Designing a minibinder against a hemerythrin domain-containing protein

The target is a hemerythrin domain-containing protein from a Solirubrobacterales bacterium.

Target sequence: MKRSEALKPLSREHHQALYAAKVIRDQKGGGDSAGKFVEFWEEEALVHFRIEEEVLLPGSGLTGPDRDPEVARMLSEHLALRRAAAKIESGEASPEDLVATAELLTSHVRFEERELFPRIESQLSEAELERLTIAIQEAEKAARDQRFRPS

Starting binder sequence: GKGGPVEEWDYDVLADSYRVYKKKLKKEYKKSKDPEFRRKAKKVLKKVAKYDEKDLERARNNSALADKLFNLGYMMHKILKMQ

The predicted pose of the binder on its target:
């Protein structure tokens, strides 16, 4: 299925997520896995999650998590990944925790690409997709202009 | 075993990101005066030049080629982040 122009920026960012997960799995959660994950998390994932939560979902035509199980899944997996990232950043994550995080990240990306994104694309009219395209592109631009990691 | 996660569900993610980063890296390479950026970009772009659109399409069914292009796409992205 061809990805809508609205969602292509987010799909391209899934490339980085899949690569981060691959690095962890290849090293079985050892080596420089934790450092590489923290770099990915701070530079890529936080902004990506916020755009999905703050721009994509409100513009998606879907209802909220109390009525829509896929919206609930997206939000719960974002929360689980934030908690995993905090454990990794604190230095408390084991190699097994890192591998589990990589598996969750991969599964989450697959869920978005194969289930959530196609549903949003089928839900919205062409005009609504064009407006979403603009909104996401503006959010991506704003994030690039304001790169600042939390501390 | 079978190819990575990209092979099992959607090569369009790989193909789109690869094309976008290649176009952007070529553009930024011409503009930049940063010698470290230029050195890294030139090195990756020489490797990228070995593959064309037919190779990108072949990667749908060739996990070794897909892994190479997936890694090159990531490398181009990381170099772009230097700017």
């Amino acid at each position: 299925m061809k990805r809508s122009e609205a969602l292509k920026p987010l799909s391209r960012e899934h490339h980085q997520a899949l690569y981060a997960a691959k690095v962890i799995r290849d090293q079985k959660g050892g080596g420089d896995s934790a450092g590489k994950f923290v770099e990915f998390w701070e530079e890529e994932a936080l902004v990506h999650f916020r755009i999905e939560e703050e721009v994509l979902l409100p513009g998606s035509g879907l209802t909220g998590p109390d009525r829509d199980p896929e919206v609930a899944r997206m939000l719960s997996e974002h929360l689980a990944l934030r908690r995993a990232a905090a454990k990794i950043e604190s230095g408390e994550a084991s190699p097994e925790d890192l591998v589990a995080t990589a598996e969750l990240l991969t599964s989450h990306v697959r869920f978005e690409e194969r289930e959530l994104f196609p549903r949003i694309e089928s839900q919205l009219s062409e005009a609504e997709l064009e407006r979403l395209t603009i909104a996401i592109q503006e959010a991506e631009k704003a994030a690039r202009d304001q790169r600042f990691r939390p501390s | 075993g079978k190819g990575g996660p990209v092979e099992e569900w959607d090569y369009d993610v790989l193909a789109d990101s690869y094309r976008v980063y290649k176009k952007k890296l070529k553009k930024e390479y011409k503009k930049s005066k940063d010698p470290e950026f230029r050195r890294k970009a030139k090195k990756v772009l020489k490797k990228v030049a070995k593959y064309d659109e037919k190779d990108l399409e072949r990667a749908r069914n060739n996990s070794a080629l897909a892994d190479k292009l997936f890694n090159l796409g990531y490398m181009m992205h990381k170099i772009l982040k230097m700017q």

Every structure and outcome below is a computed prediction, with no binding experiment behind it.

The first candidate changes the binder by V to K at position 13 and K to H at position 78. V13 rests against target H15 and E113, while K78 forms salt bridges with target E39 and E43. The pair is predicted to be strongly deleterious, and no reliable bound arrangement emerges. Lysine may be costly to bury, and a mostly neutral histidine probably cannot replace the salt bridges.

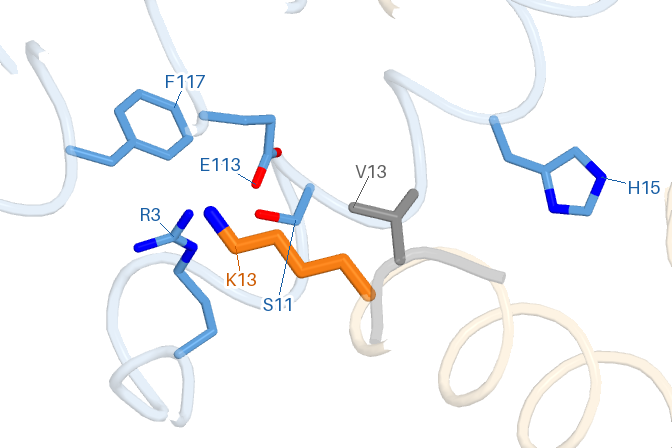
V to K at position 13, overlaid on the earlier pose near target H15 and E113, with the old side chain gray, the new one orange and target residues blue. Only one of the repeated predictions is pictured each time, with dashes for its possible hydrogen bonds; the text follows the consensus of the predictions, so the two can differ.

Next come W to E at position 9 and N to D at position 71. W9 lies against target L18, V109, R110, E113 and R114, and N71 only grazes target Y19. The result is a large predicted gain, and both substitutions carry forward. New salt bridges join E9 to target R114, D71 to target K22, and binder D10 to target R110. Matching these positive charges plausibly outweighs the lost tryptophan packing, although neither substitution is tested alone.

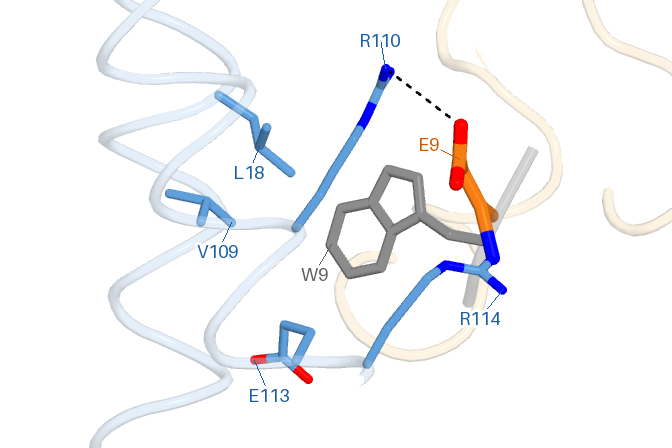
W to E at position 9, beside target L18, R110 and R114.

The third candidate has D to N at position 10 and Y to A at position 21. D10 touches target L18 and pairs with target R110; Y21 hydrogen bonds to target Q16. It falls far behind the best design so far in the prediction, with no dependable placement. Asparagine lacks the charge and alanine the phenol ring, and either loss could matter.

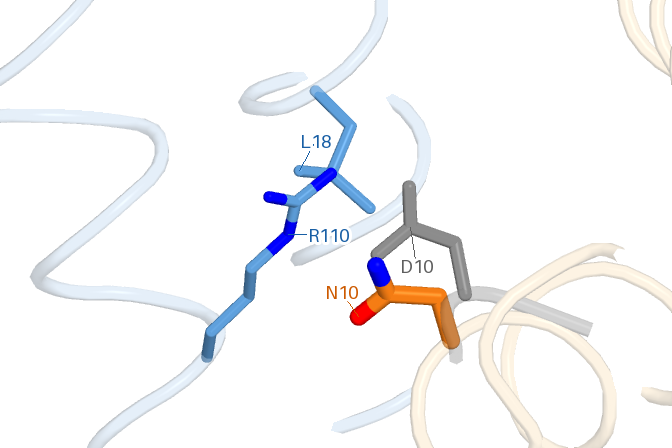
D to N at position 10, overlaid on the earlier pose near target L18 and R110.

Another candidate alters the same partners of target L18, R110 and Q16, through D to P at position 10 and Y to P at position 21. This is computed to be highly unfavorable, and the complex is uncertain. Besides removing polar groups, the prolines probably distort the binder's first helix.

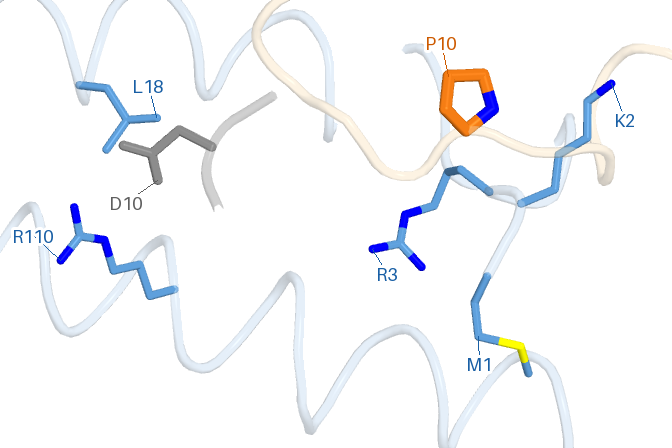
D to P at position 10, overlaid on the earlier pose near target L18 and R110.

D to A at position 10 now accompanies D to N at position 67. D10 pairs with target R110, whereas D67 just brushes target K22. A large predicted loss follows, without a trustworthy pose. Every replacement of D10 has fared badly, which suggests its charge matters, though each came with another substitution.

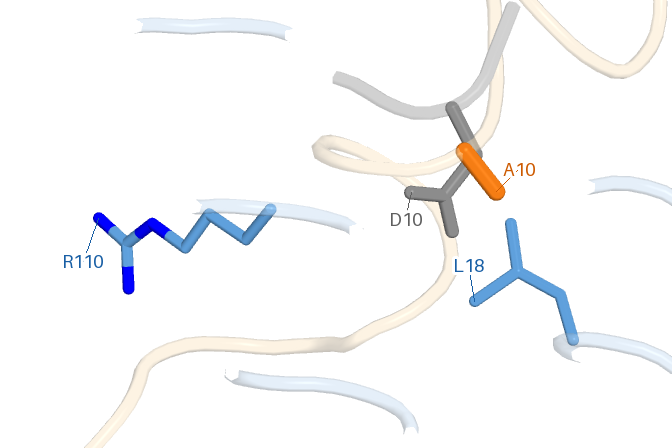
D to A at position 10, with target L18 and R110.

The sixth candidate combines E to Y at position 9 with F to Q at position 70. E9 pairs with target R114, and F70 sits among target H15, L18, Y19 and K22. The combination is predicted to be strongly deleterious. Y9 touches target M1 instead, Q70 keeps only target H15 and Y19, and binder S17 loses its hydrogen bond to target H15. Binder E7 takes over the salt bridge to target R114, apparently without making up for these losses.

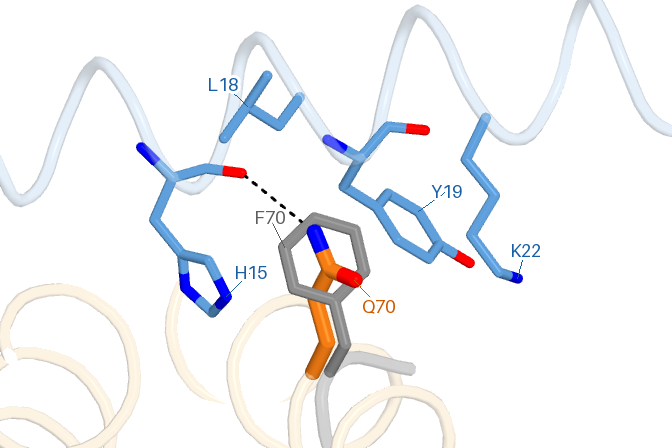
F to Q at position 70, among target H15, L18, Y19 and K22.

Consider next D to E at position 67 and F to R at position 70. D67 lies at the edge of target K22, and F70 covers the patch around target L18. This candidate comes out far behind in the prediction, with no well-defined binding mode. Like glutamine, arginine probably suits that partly hydrophobic patch poorly.

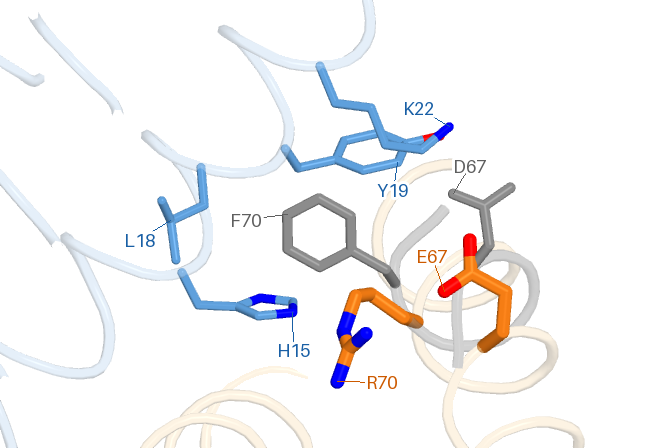
F to R at position 70 and D to E at position 67, with target H15, L18, Y19 and K22.

The eighth candidate makes G to D at position 3 and S to E at position 17. G3, in a loop, has no lasting target contact; S17 nestles against target R12 and hydrogen bonds to target H15. The predicted loss is large, and the binder cannot be placed reliably. Glutamate may fit poorly here despite the nearby arginine.

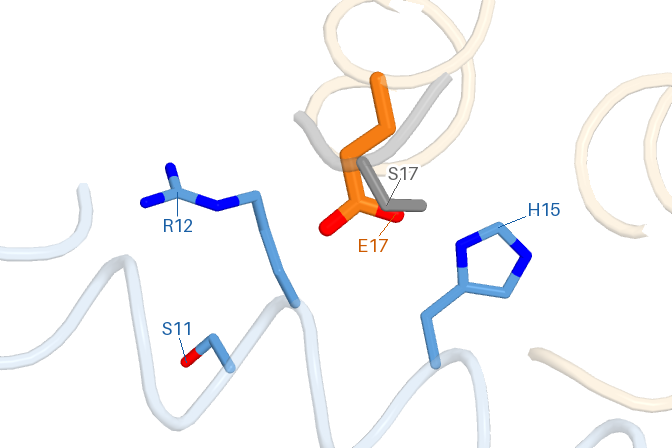
S to E at position 17, near target S11, R12 and H15.

D to Y at position 16 is then paired with H to L at position 77. D16 forms a salt bridge with target R12, while H77 touches target Q16 and hydrogen bonds to target E44. The pair is computed to be unfavorable. Y16 hydrogen bonds to the backbone of target R3 instead, and L77 retains only the contact with target Q16. Added packing elsewhere seems not to repay the lost polar interactions.

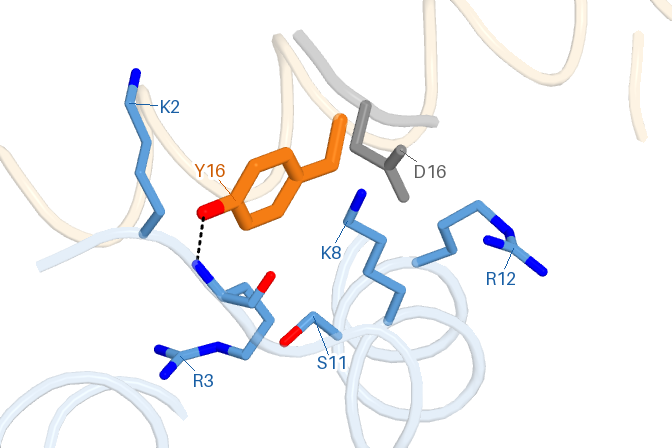
D to Y at position 16, near target R3 and R12.

The tenth candidate carries G to I at position 3 and S to R at position 17, again replacing the free loop glycine and the serine beside target R12 and H15. It trails by a wide margin in the prediction and yields no credible complex. Repulsion between the new arginine and target R12 is one possible cause.

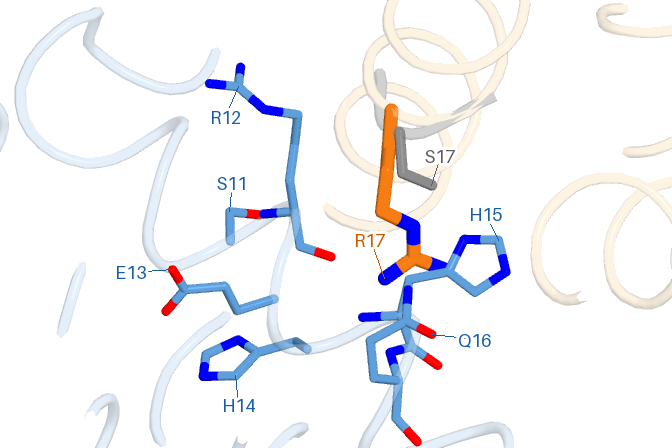
S to R at position 17, overlaid on the earlier pose near target R12 and H15.

Now take E to P at position 7 with S to F at position 17. E7, in a loop, leans on target R110, and S17 contacts target R12 and H15. This is predicted to be strongly beneficial and becomes the best design so far. P7 and F17 keep those neighbors, although hydrogen bonds to target H15 and Q16 disappear. Binder E9, V13 and Y74 gain packing against target E113, L18 and K36, respectively. Proline may steady the loop, and position 17 may accept an uncharged ring more readily than a charge.

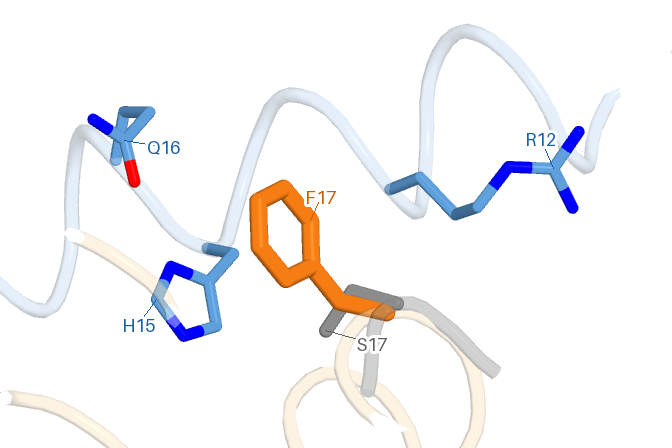
S to F at position 17, beside target R12, H15 and Q16.

On this new background come F to W at position 17 and K to H at position 78. F17 lies against target R12 and H15, and K78 bridges target E39 and E43. The outcome is a large predicted loss, with the pose unresolved. Tryptophan may be too bulky, but histidine at 78 also featured in the first candidate, so the missing charge is suspect.

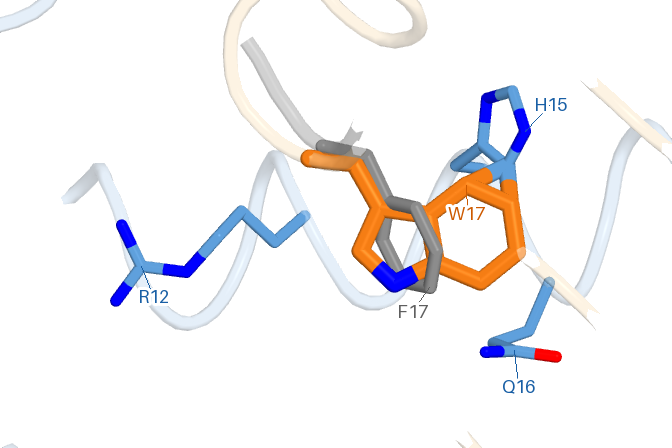
F to W at position 17, beside target R12, H15 and Q16.

The thirteenth candidate has D to E at position 71 and K to A at position 78. D71 pairs with target K22, and K78 with target E39 and E43. It is computed to be highly unfavorable. E71 settles against target Y19, A78 makes no persistent contact, and binder Y74 and H77 lose their hydrogen bonds to target E39 and E44. Removing the lysine plausibly loosens the fourth helix from this acidic patch.

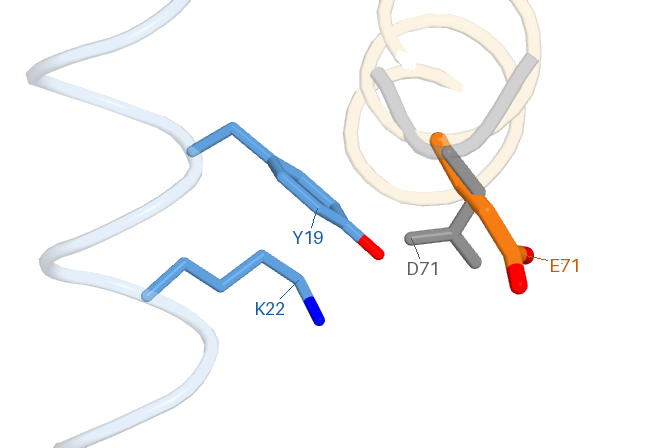
D to E at position 71, with target Y19 and K22.

F to Y at position 70 comes next, with Y to M at position 74. F70 touches target H15 and L18; Y74 lies against target Y19 and K36 and hydrogen bonds to target E39. The prediction puts this candidate far behind. Y70 keeps the same partners, but M74 reaches only target Q16 and Y19, and binder K78 loses its salt bridge to target E43. The contacts point toward the loss of Y74, though the added hydroxyl at 70 could also contribute.

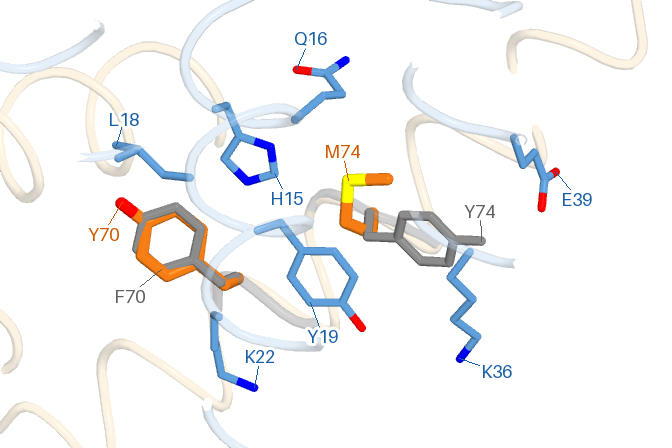
Y to M at position 74 and F to Y at position 70, with target H15, L18, Y19 and E39.

The fifteenth candidate makes F to S at position 17 and D to E at position 71. F17 contacts target R12 and H15, and D71 pairs with target K22. This is computed to be favorable, and both substitutions are kept. S17 regains its hydrogen bond to target H15, and E71 rests on target Y19. Binder Y21 now touches target H15 and hydrogen bonds to target Q16 and the backbone of target R12, perhaps because serine leaves it room. In hindsight, P7 likely drove the eleventh candidate's gain and A78 the thirteenth's loss, though neither is isolated.

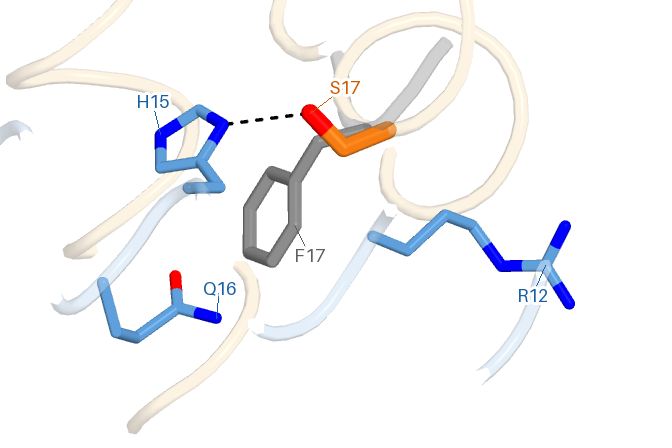
F to S at position 17, beside target R12, H15 and Q16.

F to T at position 70 is then joined by H to L at position 77. F70 sits on target H15 and L18, while H77 engages target Q16 and E44. The pair is predicted to be strongly deleterious and has no convincing docked structure. Threonine probably covers too little surface, and a leucine side chain cannot hydrogen bond to target E44.

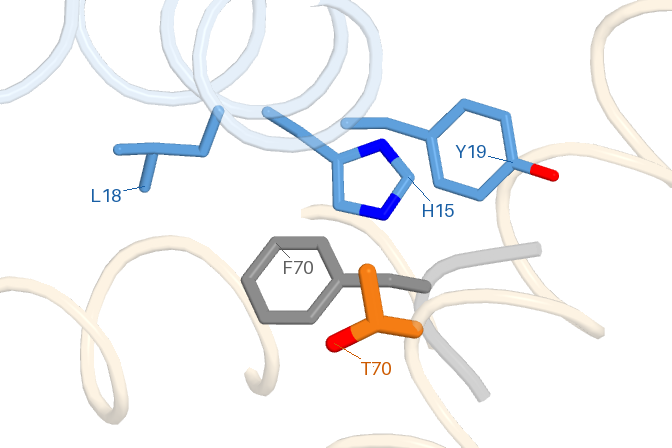
F to T at position 70, with target H15, L18 and Y19.

The seventeenth candidate carries V to I at position 13 and E to D at position 71. V13 fits among target H14, H15, L18 and E113, and E71 touches target Y19. It comes out behind in the prediction. D71 adds a hydrogen bond to target Y19, but I13 loses target L18, binder Y21 leaves target H15, and binder Y74 loses its hydrogen bond to target E39. The larger isoleucine may shift a closely fitted helix.

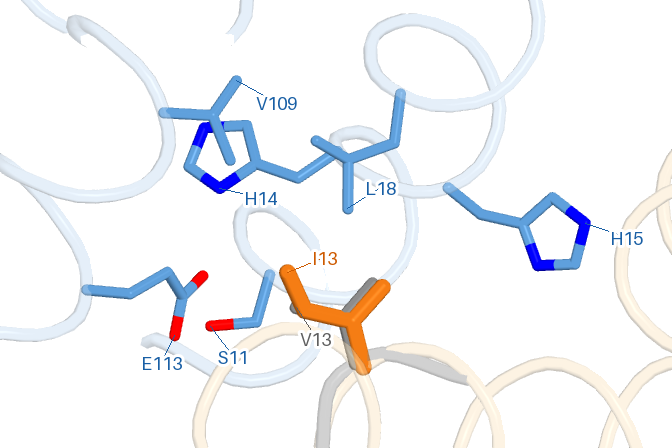
V to I at position 13, among target H14, H15, L18 and E113.

The best design overall is the fifteenth candidate, far ahead of the start in the prediction. Its net substitutions are E to P at position 7, W to E at position 9 and N to E at position 71.

Final binder sequence: GKGGPVPEEDYDVLADSYRVYKKKLKKEYKKSKDPEFRRKAKKVLKKVAKYDEKDLERARNNSALADKLFELGYMMHKILKMQ

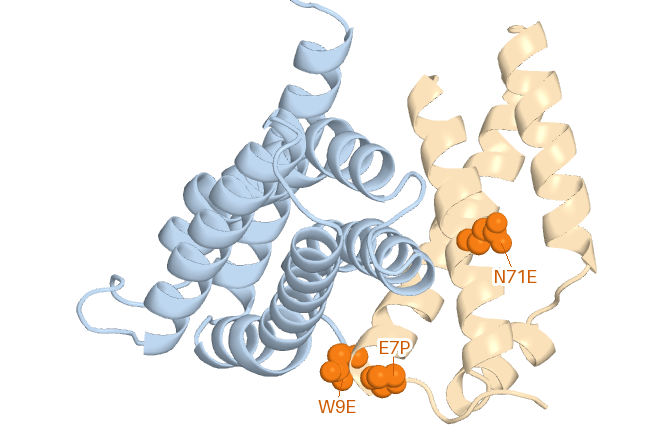
The final complex, with the target pale blue, the binder pale orange and side chains that differ from the start as orange spheres.

Against this target, the predictions favor matched charges around a closely packed center. On the binder's first helix, that means acidic residues at 9, 10 and 16, facing target R114, R110 and R12, with proline at 7 in the preceding loop. Around target H15, they favor a compact valine at 13, a small hydrogen-bonding serine at 17 and tyrosine at 21.

On the fourth helix, they favor phenylalanine at 70 against target H15 and L18, with glutamate at 71 and tyrosine at 74 against target Y19. Binder Y74, H77, K78 and K81 supply hydrogen bonds and positive charge to target E39, E43 and E44. Bearing in mind that all substitutions came in pairs, the predictions argue against removing the charge at 10, 16 or 78, enlarging 13, placing a charge at 17, making 70 more polar, losing the hydrogen bonds of 74 or 77, and putting proline within the first helix.